# Nanobody mutations against 3-hydroxyacyl-[acyl-carrier-protein] dehydratase

Target, from Eubacteriales: MVPAEDVLTLLPHRAPMLMVDRVLELREDGCTALKNISHSEPCFQGHFPGNPIFPGVLIIEALAQTCALWLNRDGSGMLPIFAGIASASFRRKVQPGDRLTLSARFVSERKGFYTFRTEAAVEGQCACQAELVVCYKDA

Starting nanobody, numbered sequentially: QVQLVESGGGLVQVGGSLRLSCVVSGSISDYVSVGWYRQAPGKRREMVADIDSWGDTYYAGSVKGRFTISRDNAKKTSYLQMNNVKPEDTGVYYCRLLGSEPYWGQGTQVTVSS

Folding the sequences together gives this model.
């Protein structure tokens, strides 16, 4: 397991937008990461009062940050900019107390636009599956 | 609760083939990534292959071209086809679902003999 400070080295994101808590595995073709879902997440104040459900769009953001971890693996220093969601499906609710495991696999690159196939899981079961596009080129 | 059971291990001659199975029981989504790992005596556990919910695969360099991972979602089973096995492939083989860390099953022993 990679220490939390390695996340701050690999991602330009900071609180309150930083969602990745740890990098679990970094490979030639992708990576896995972890986000703990706390009762203290600000989104639960409104989503939904008395019935906390982690918003699907925030799962997507966590997956996009996982793509960015892989893109920044060599320390290039470029900013990863979210460019598209080719597909997304949500299979089960994510709630406080869940440990969300995030996976991104690099598929292809064209002119600085990187396509990833991603998935998020809780205790071995799929919560989200998405194909994402991230722009990663010199700003 | 989700349980994984590895099977199919045994004694195999150098250059031979063996097919390992990982059966997932309990309530589970067909879209979860499955990883295969191995541990040789005195060494740390290493990932050998992975297949995600998209059907995309990863192989460690030491097994690329020789091992094939697959999955049958209807049977909730992952397979690791081991071809052209070498002595360094000897070890206990484990499967694991994405998000089921840090739990490991009992594994299945593969022993490669000359």
């Amino acid at each position: 397991m990679v220490p939390a400070e390695d996340v701050l080295t690999l991602l330009p994101h900071r609180a309150p937008m930083l969602m990745v808590d740890r990098v679990l595995e970094l490979r030639e073709d992708g990576c896995t990461a972890l986000k703990n879902i706390s009762h203290s997440e600000p989104c639960f104040q409104g989503h939904f009062p008395g019935n906390p459900i982690f918003p699907g769009v925030l799962i997507i953001e966590a997956l996009a940050q996982t793509c960015a971890l892989w893109l920044n693996r060599d320390g290039s220093g470029m900013l990863p900019i979210f460019a598209g969601i080719a597909s997304a499906s949500f299979r089960r609710k994510v709630q406080p107390g869940d440990r969300l495991t995030l996976s991104a696999r690099f598929v292809s690159e064209r002119k600085g636009f990187y396509t990833f196939r991603t998935e998020a899981a809780v205790e071995g079961q799929c919560a989200c599956q998405a194909e994402l596009v991230v722009c990663y080129k010199d700003a | 609760q989700v349980q994984l059971v590895e099977s199919g291990g045994g004694l195999v001659q150098v250059g031979g083939s063996l097919r390992l199975s990982c059966v997932v029981s309990g309530s589970i989504s067909d879209y979860v990534s499955v990883g295969w790992y191995r541990q040789a005596p005195g060494k740390r556990r290493e990932m050998v292959a992975d297949i995600d919910s998209w059907g995309d695969t990863y192989y460690a360099g030491s097994v690329k071209g020789r091992f094939t991972i697959s999955r049958d979602n209807a049977k909730k089973t992952s397979y690791l086809q081991m071809n052209n096995v070498k002595p360094e492939d000897t070890g206990v083989y484990y499967c694991r679902l994405l998000g089921s860390e840090p739990y490991w099953g009992q594994g299945t022993q593969v022993t490669v003999s000359s």

No binding has been measured; all structures and outcomes here are computed predictions.

## Round 1: S53N and L98Y

Per the model, S53N with L98Y probably lowers affinity sharply. In the starting template, CDR2 Ser53 hydrogen-bonds to target Glu119 and Gln129, while CDR3 Leu98 rests against target Thr101, Ser103, Glu119 and Ala121. Both replacements are larger and may crowd these sites, but no reliable pose emerges.

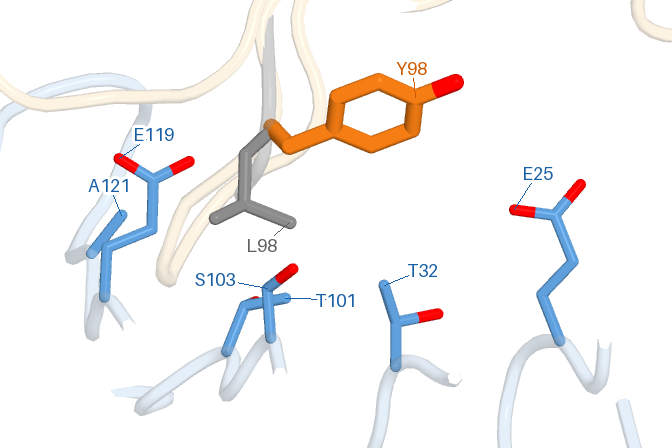
L98Y overlaid on the template pose near target Thr101, Ser103 and Glu119, with the old side chain gray, the new orange and target residues blue. Dashes in these pictures mark polar contacts in a single prediction; the text goes by what most predictions agree on, which may be fewer bonds.

## Round 2: L98F and G99F

In the L98F/G99F variant, predicted recognition of the target is much poorer. The template's Gly99 makes a backbone hydrogen bond with target Glu123. Adjacent rings could disrupt this close CDR3 approach, though the variant's placement is too uncertain to tell.

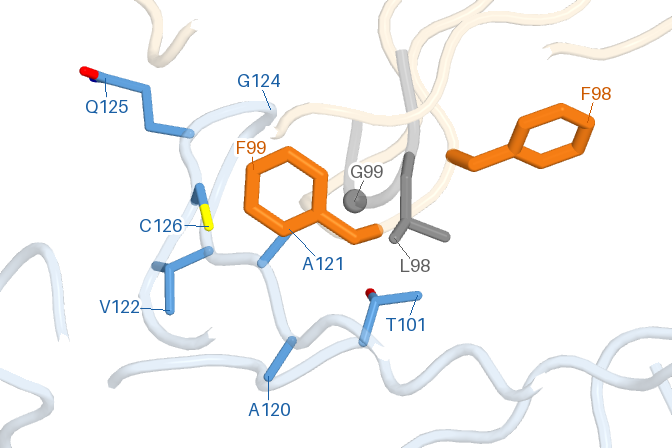
L98F and G99F overlaid on the template pose near target Thr101, Ala121 and Gly124.

## Round 3: V32S and Y58F

The V32S/Y58F variant is predicted to bind the target better. CDR1 Val32 lies against target Gly124, Gln125 and Cys126; the small, polar Ser32 instead hydrogen-bonds to the Gly124 backbone through both its main chain and hydroxyl. In CDR2, Phe58 keeps tyrosine's packing against target Arg27 and Asp29 and adds Glu28.

Binder Asp30 also gains a backbone bond to target Cys126, and binder Asp50 a salt bridge to target Arg27. Closer backbone pairing may explain the gain, though neither mutation is isolated. This becomes the template.

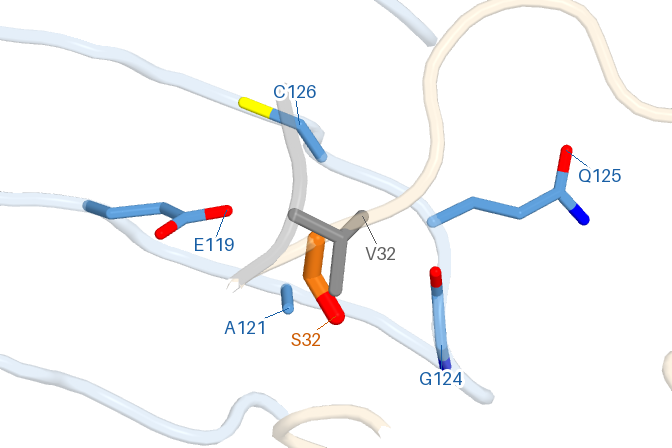
V32S beside target Gly124, Gln125 and Cys126.

## Round 4: Y31N and L98F

Predicted binding after Y31N and L98F is much weaker. CDR1 Tyr31 only grazes the target, and Asn31 makes no lasting contact. Phe98 keeps leucine's packing partners and adds target Thr32 and Leu102. However, binder Asp30 and Ser32 lose their backbone pairing, and Asp30 its salt bridge to target Arg91. Extra packing apparently cannot offset a loosened CDR1.

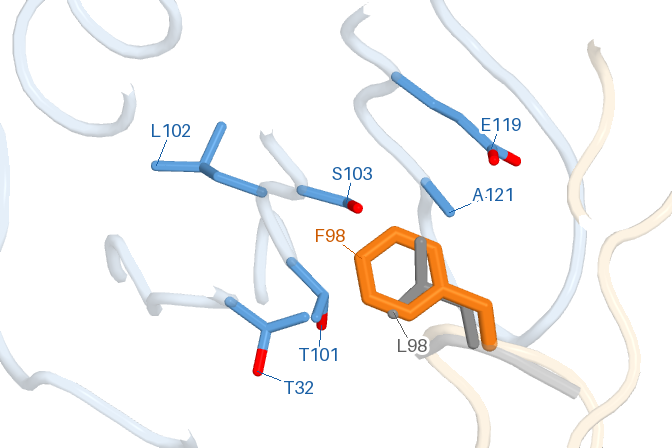
L98F among target Thr32, Thr101, Leu102 and Ser103.

## Round 5: W54Y and F58D

Against the template, the W54Y/F58D variant is predicted to bind far more weakly, with no dependable pose. CDR2 Trp54 covers target Arg117, Gln129, Ala130 and Glu131 and hydrogen-bonds to the Thr118 backbone. Tyrosine offers less surface, while Asp58 would bring negative charge toward target Glu28 and Asp29. Either could hurt.

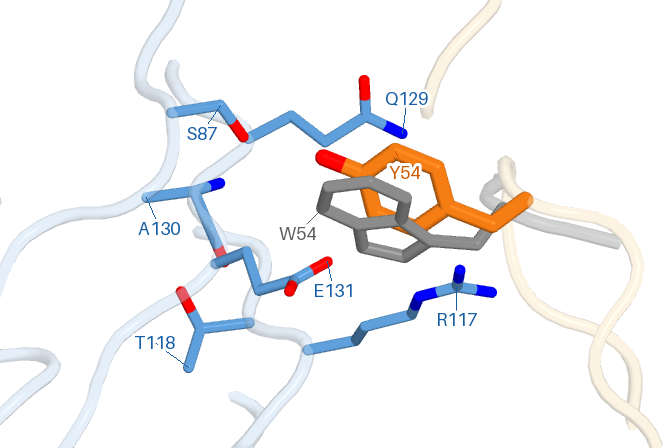
W54Y overlaid on the template pose near target Arg117, Thr118 and Gln129.

## Round 6: I28N

In this model, I28N appears to leave the binder no better or worse at binding. CDR1 Ile28 leans on target Gln125. Asn28 lets go, and binder Val2 takes up contact there, suggesting this packing is replaceable. Ile28 stays.

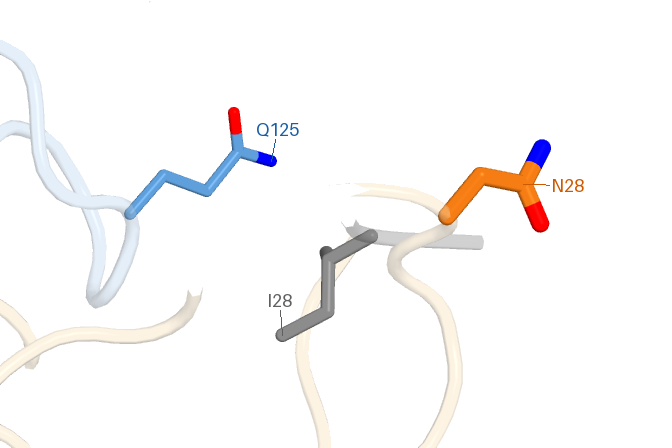
I28N near target Gln125.

## Round 7: W54F and L98Y

Per the model, W54F with L98Y probably reduces affinity greatly. Phenylalanine lacks the breadth and ring NH of Trp54, and tyrosine needs more room than Leu98 beside target Thr101. With the pose unresolved, their effects cannot be separated.

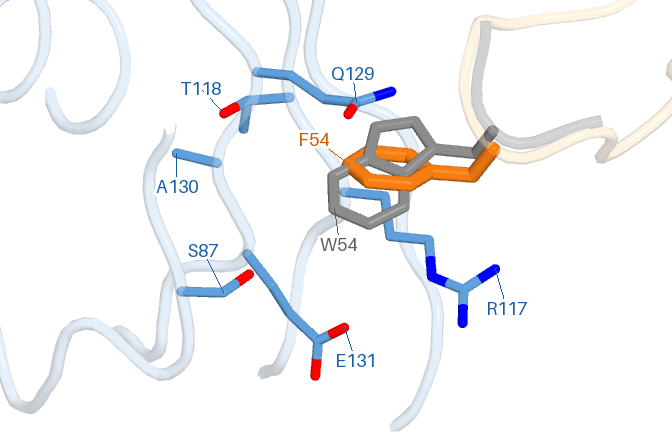
W54F overlaid on the template pose near target Arg117, Thr118 and Glu131.

## Round 8: S32R and S33T

With S32R and S33T, modelled recognition is far poorer, and no clear pose forms. The template's Ser32 sits against target Gly124, where arginine may not fit. Neighboring Ser33 hydrogen-bonds to target Glu119; threonine keeps the hydroxyl but adds a branch that could disturb it.

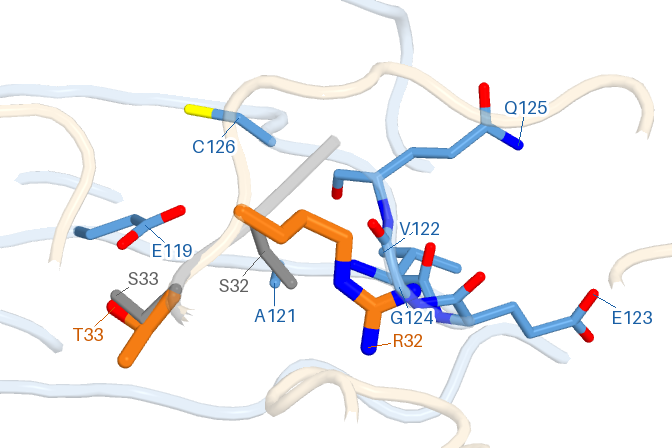
S32R and S33T overlaid on the template pose near target Glu119 and Gly124.

## Round 9: D52N

The D52N variant is predicted to bind better. CDR2 Asp52 forms a salt bridge with target Arg105, whereas Asn52 just brushes Arg105 and Glu119. Hydrogen bonds from binder Ser53 and Trp54 also disappear, so the contacts do not explain the gain. Removing negative charge near target Glu119 is one possibility. Asn52 joins the template.

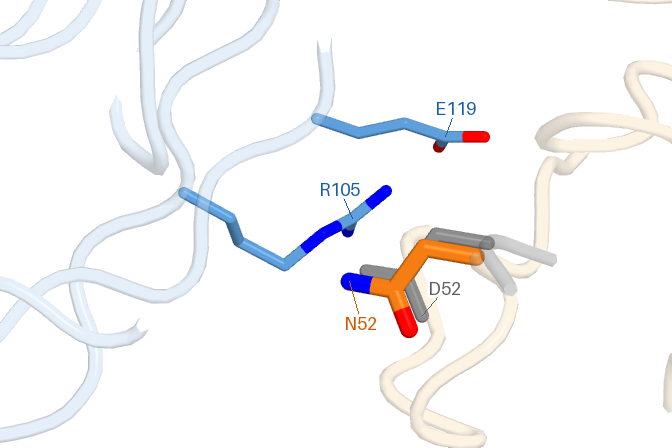
D52N near target Arg105 and Glu119.

## Round 10: S33R and F58Y

Computed binding after S33R and F58Y is stronger. Arg33 keeps serine's backbone bond to target Glu119 and trades the side-chain bond for a salt bridge with target Glu25, despite approaching the positive target Arg27. Tyr58 packs as phenylalanine does.

Binder Ser53 gains hydrogen bonds to target Glu119, while binder Asp50 loses its bridge to target Arg105. Neither mutation can be credited alone, and both carry forward.

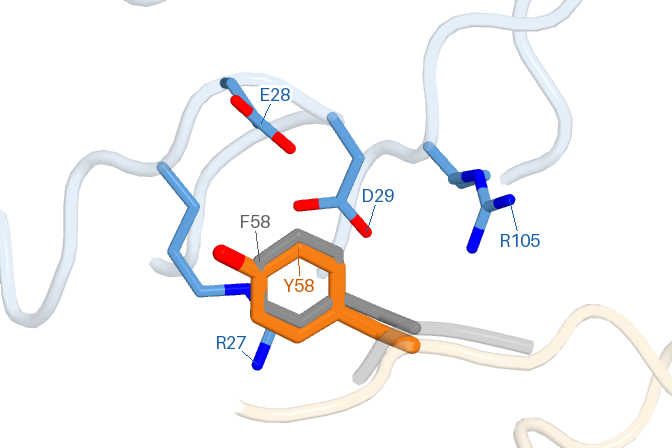
F58Y against target Arg27, Glu28 and Asp29.

## Round 11: R33L

Compared with the template, the R33L variant is expected to bind about equally. Leu33 loses the bridge to target Glu25 and the like-charge encounter with target Arg27, but keeps the backbone bond to target Glu119. Binder Asp50 regains target Arg105. These trades may cancel, so charge at position 33 seems optional. Arg33 stays.

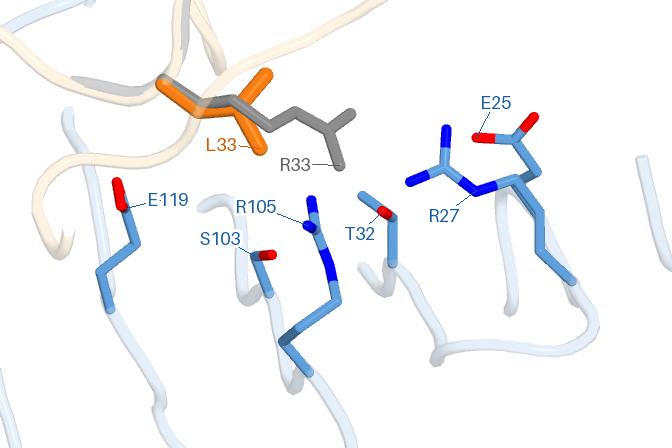
R33L near target Glu25, Arg27 and Glu119.

## Round 12: I28S and N52Y

In this model, I28S with N52Y appears to make binding worse. Ser28 retains little of isoleucine's packing on target Gly124 and Gln125. Tyr52 reaches further than asparagine, lying against target Arg105 and hydrogen-bonding to Arg27 and Asp29. Yet binder Arg33 and Ser53 lose their backbone bonds to target Glu119, which may matter more.

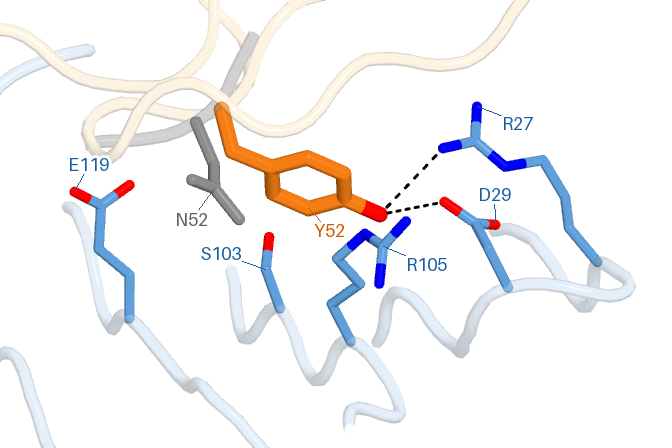
N52Y among target Arg27, Asp29 and Arg105.

## Round 13: D30N and D56N

Per the model, D30N with D56N probably cuts affinity severely, leaving no trustworthy pose. In the template, CDR1 Asp30 forms a salt bridge with target Arg91, and CDR2 Asp56 with target Arg117. Asparagine preserves shape but removes charge, suggesting that at least one bridge matters.

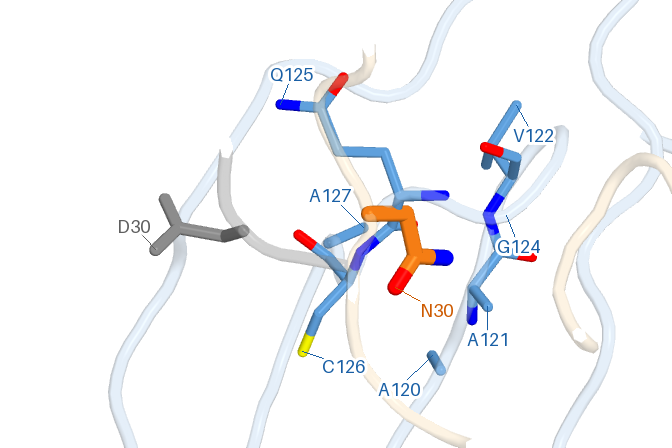
D30N overlaid on the template pose near target Gln125 and Cys126.

## Round 14: D30L and D50S

In the D30L/D50S variant, predicted recognition is much poorer. Leu30 cannot pair with the charge of target Arg91, nor can Ser50 replace the CDR2 salt bridge to target Arg27. The pose is undetermined, but again two acid–arginine pairs are removed together.

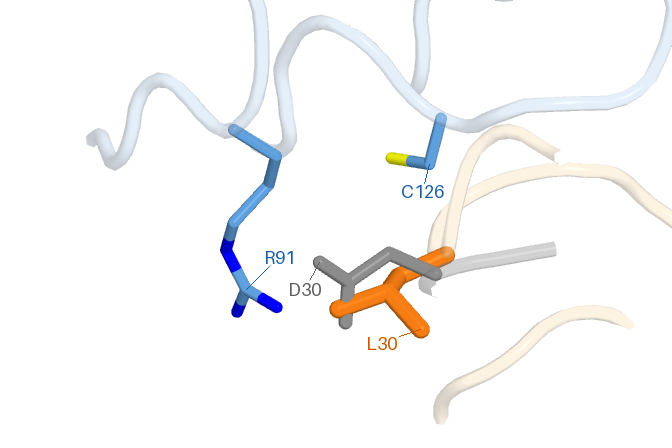
D30L overlaid on the template pose near target Arg91 and Cys126.

## Round 15: S32K and L98N

The S32K/L98N variant is expected to bind far worse, and the model cannot place it reliably. Lysine may crowd the spot where Ser32 bonds to target Gly124. Polar asparagine may be a poor substitute for Leu98 against target Thr101 and Glu119.

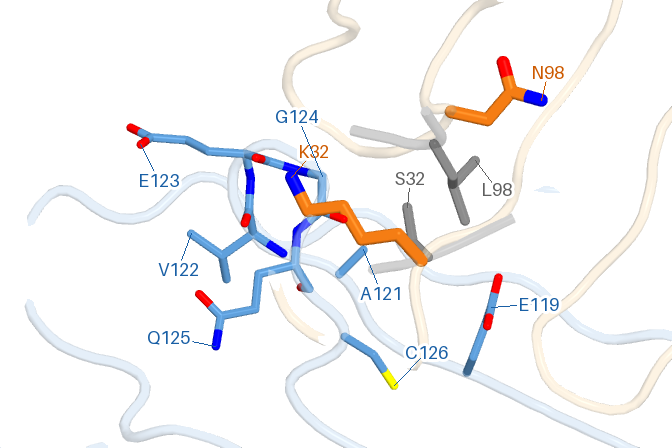
S32K and L98N overlaid on the template pose near target Glu119, Ala121 and Gly124.

## Round 16: Y31F and Y58K

Modelled binding after Y31F and Y58K is weaker. Phe31, like tyrosine, only skims target Gly124 and Cys126. Where Tyr58 spans target Arg27, Glu28 and Asp29, Lys58 touches only Asp29 and forms no salt bridge. This patch seems to favor a ring, although both mutations could contribute.

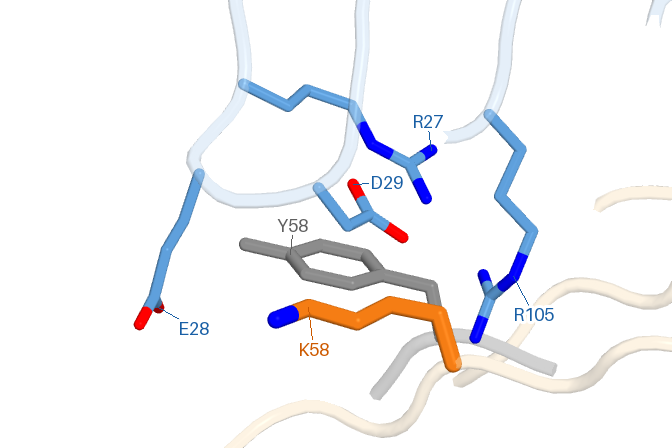
Y58K near target Arg27, Glu28 and Asp29.

## Round 17: S53T and G99Q

Relative to the template, the S53T/G99Q variant is predicted to bind much more weakly. Thr53 keeps serine's hydrogen bonds to target Glu119 and Gln129. Gln99 packs against target Thr101 and Ala121, and its backbone bonds to target Gly124 in place of Glu123. The pose shifts, and binder Asp30 and Ser32 lose their backbone pairing, a plausible cause of the drop.

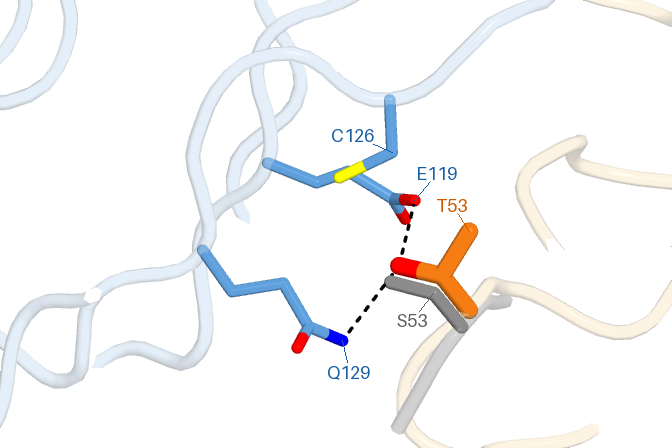
S53T beside target Glu119 and Gln129.

## The final design

The round 10 template is the overall best, with a confidently modelled interface and far better predicted binding than the start. It carries V32S, S33R and D52N, with position 58 back to tyrosine.

Final sequence: QVQLVESGGGLVQVGGSLRLSCVVSGSISDYSRVGWYRQAPGKRREMVADINSWGDTYYAGSVKGRFTISRDNAKKTSYLQMNNVKPEDTGVYYCRLLGSEPYWGQGTQVTVSS

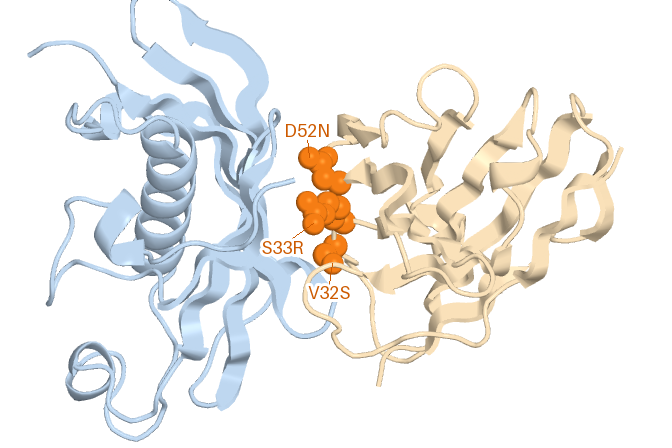
The final complex, with the target pale blue, the binder pale orange and side chains differing from the start as orange spheres.

## What this target wants

The predictions favor close backbone pairing, with binder Asp30, Ser32 and Gly99 meeting target Cys126, Gly124 and Glu123, and binder positions 33 and 53 holding target Glu119. They favor small residues at binder positions 32, 53 and 99, neutral asparagine at 52, and aspartates at 30, 50 and 56 facing target Arg91, Arg27 and Arg117. For packing, they favor binder Trp54, Leu98 and an aromatic ring at 58. Binder position 28 tolerates asparagine, and 33 takes arginine or leucine.

They disfavor long side chains at 32, rings at 98, charge at 58, and new contacts gained at the expense of backbone bonds. Most of these preferences come from paired mutations, so individual assignments remain inferences.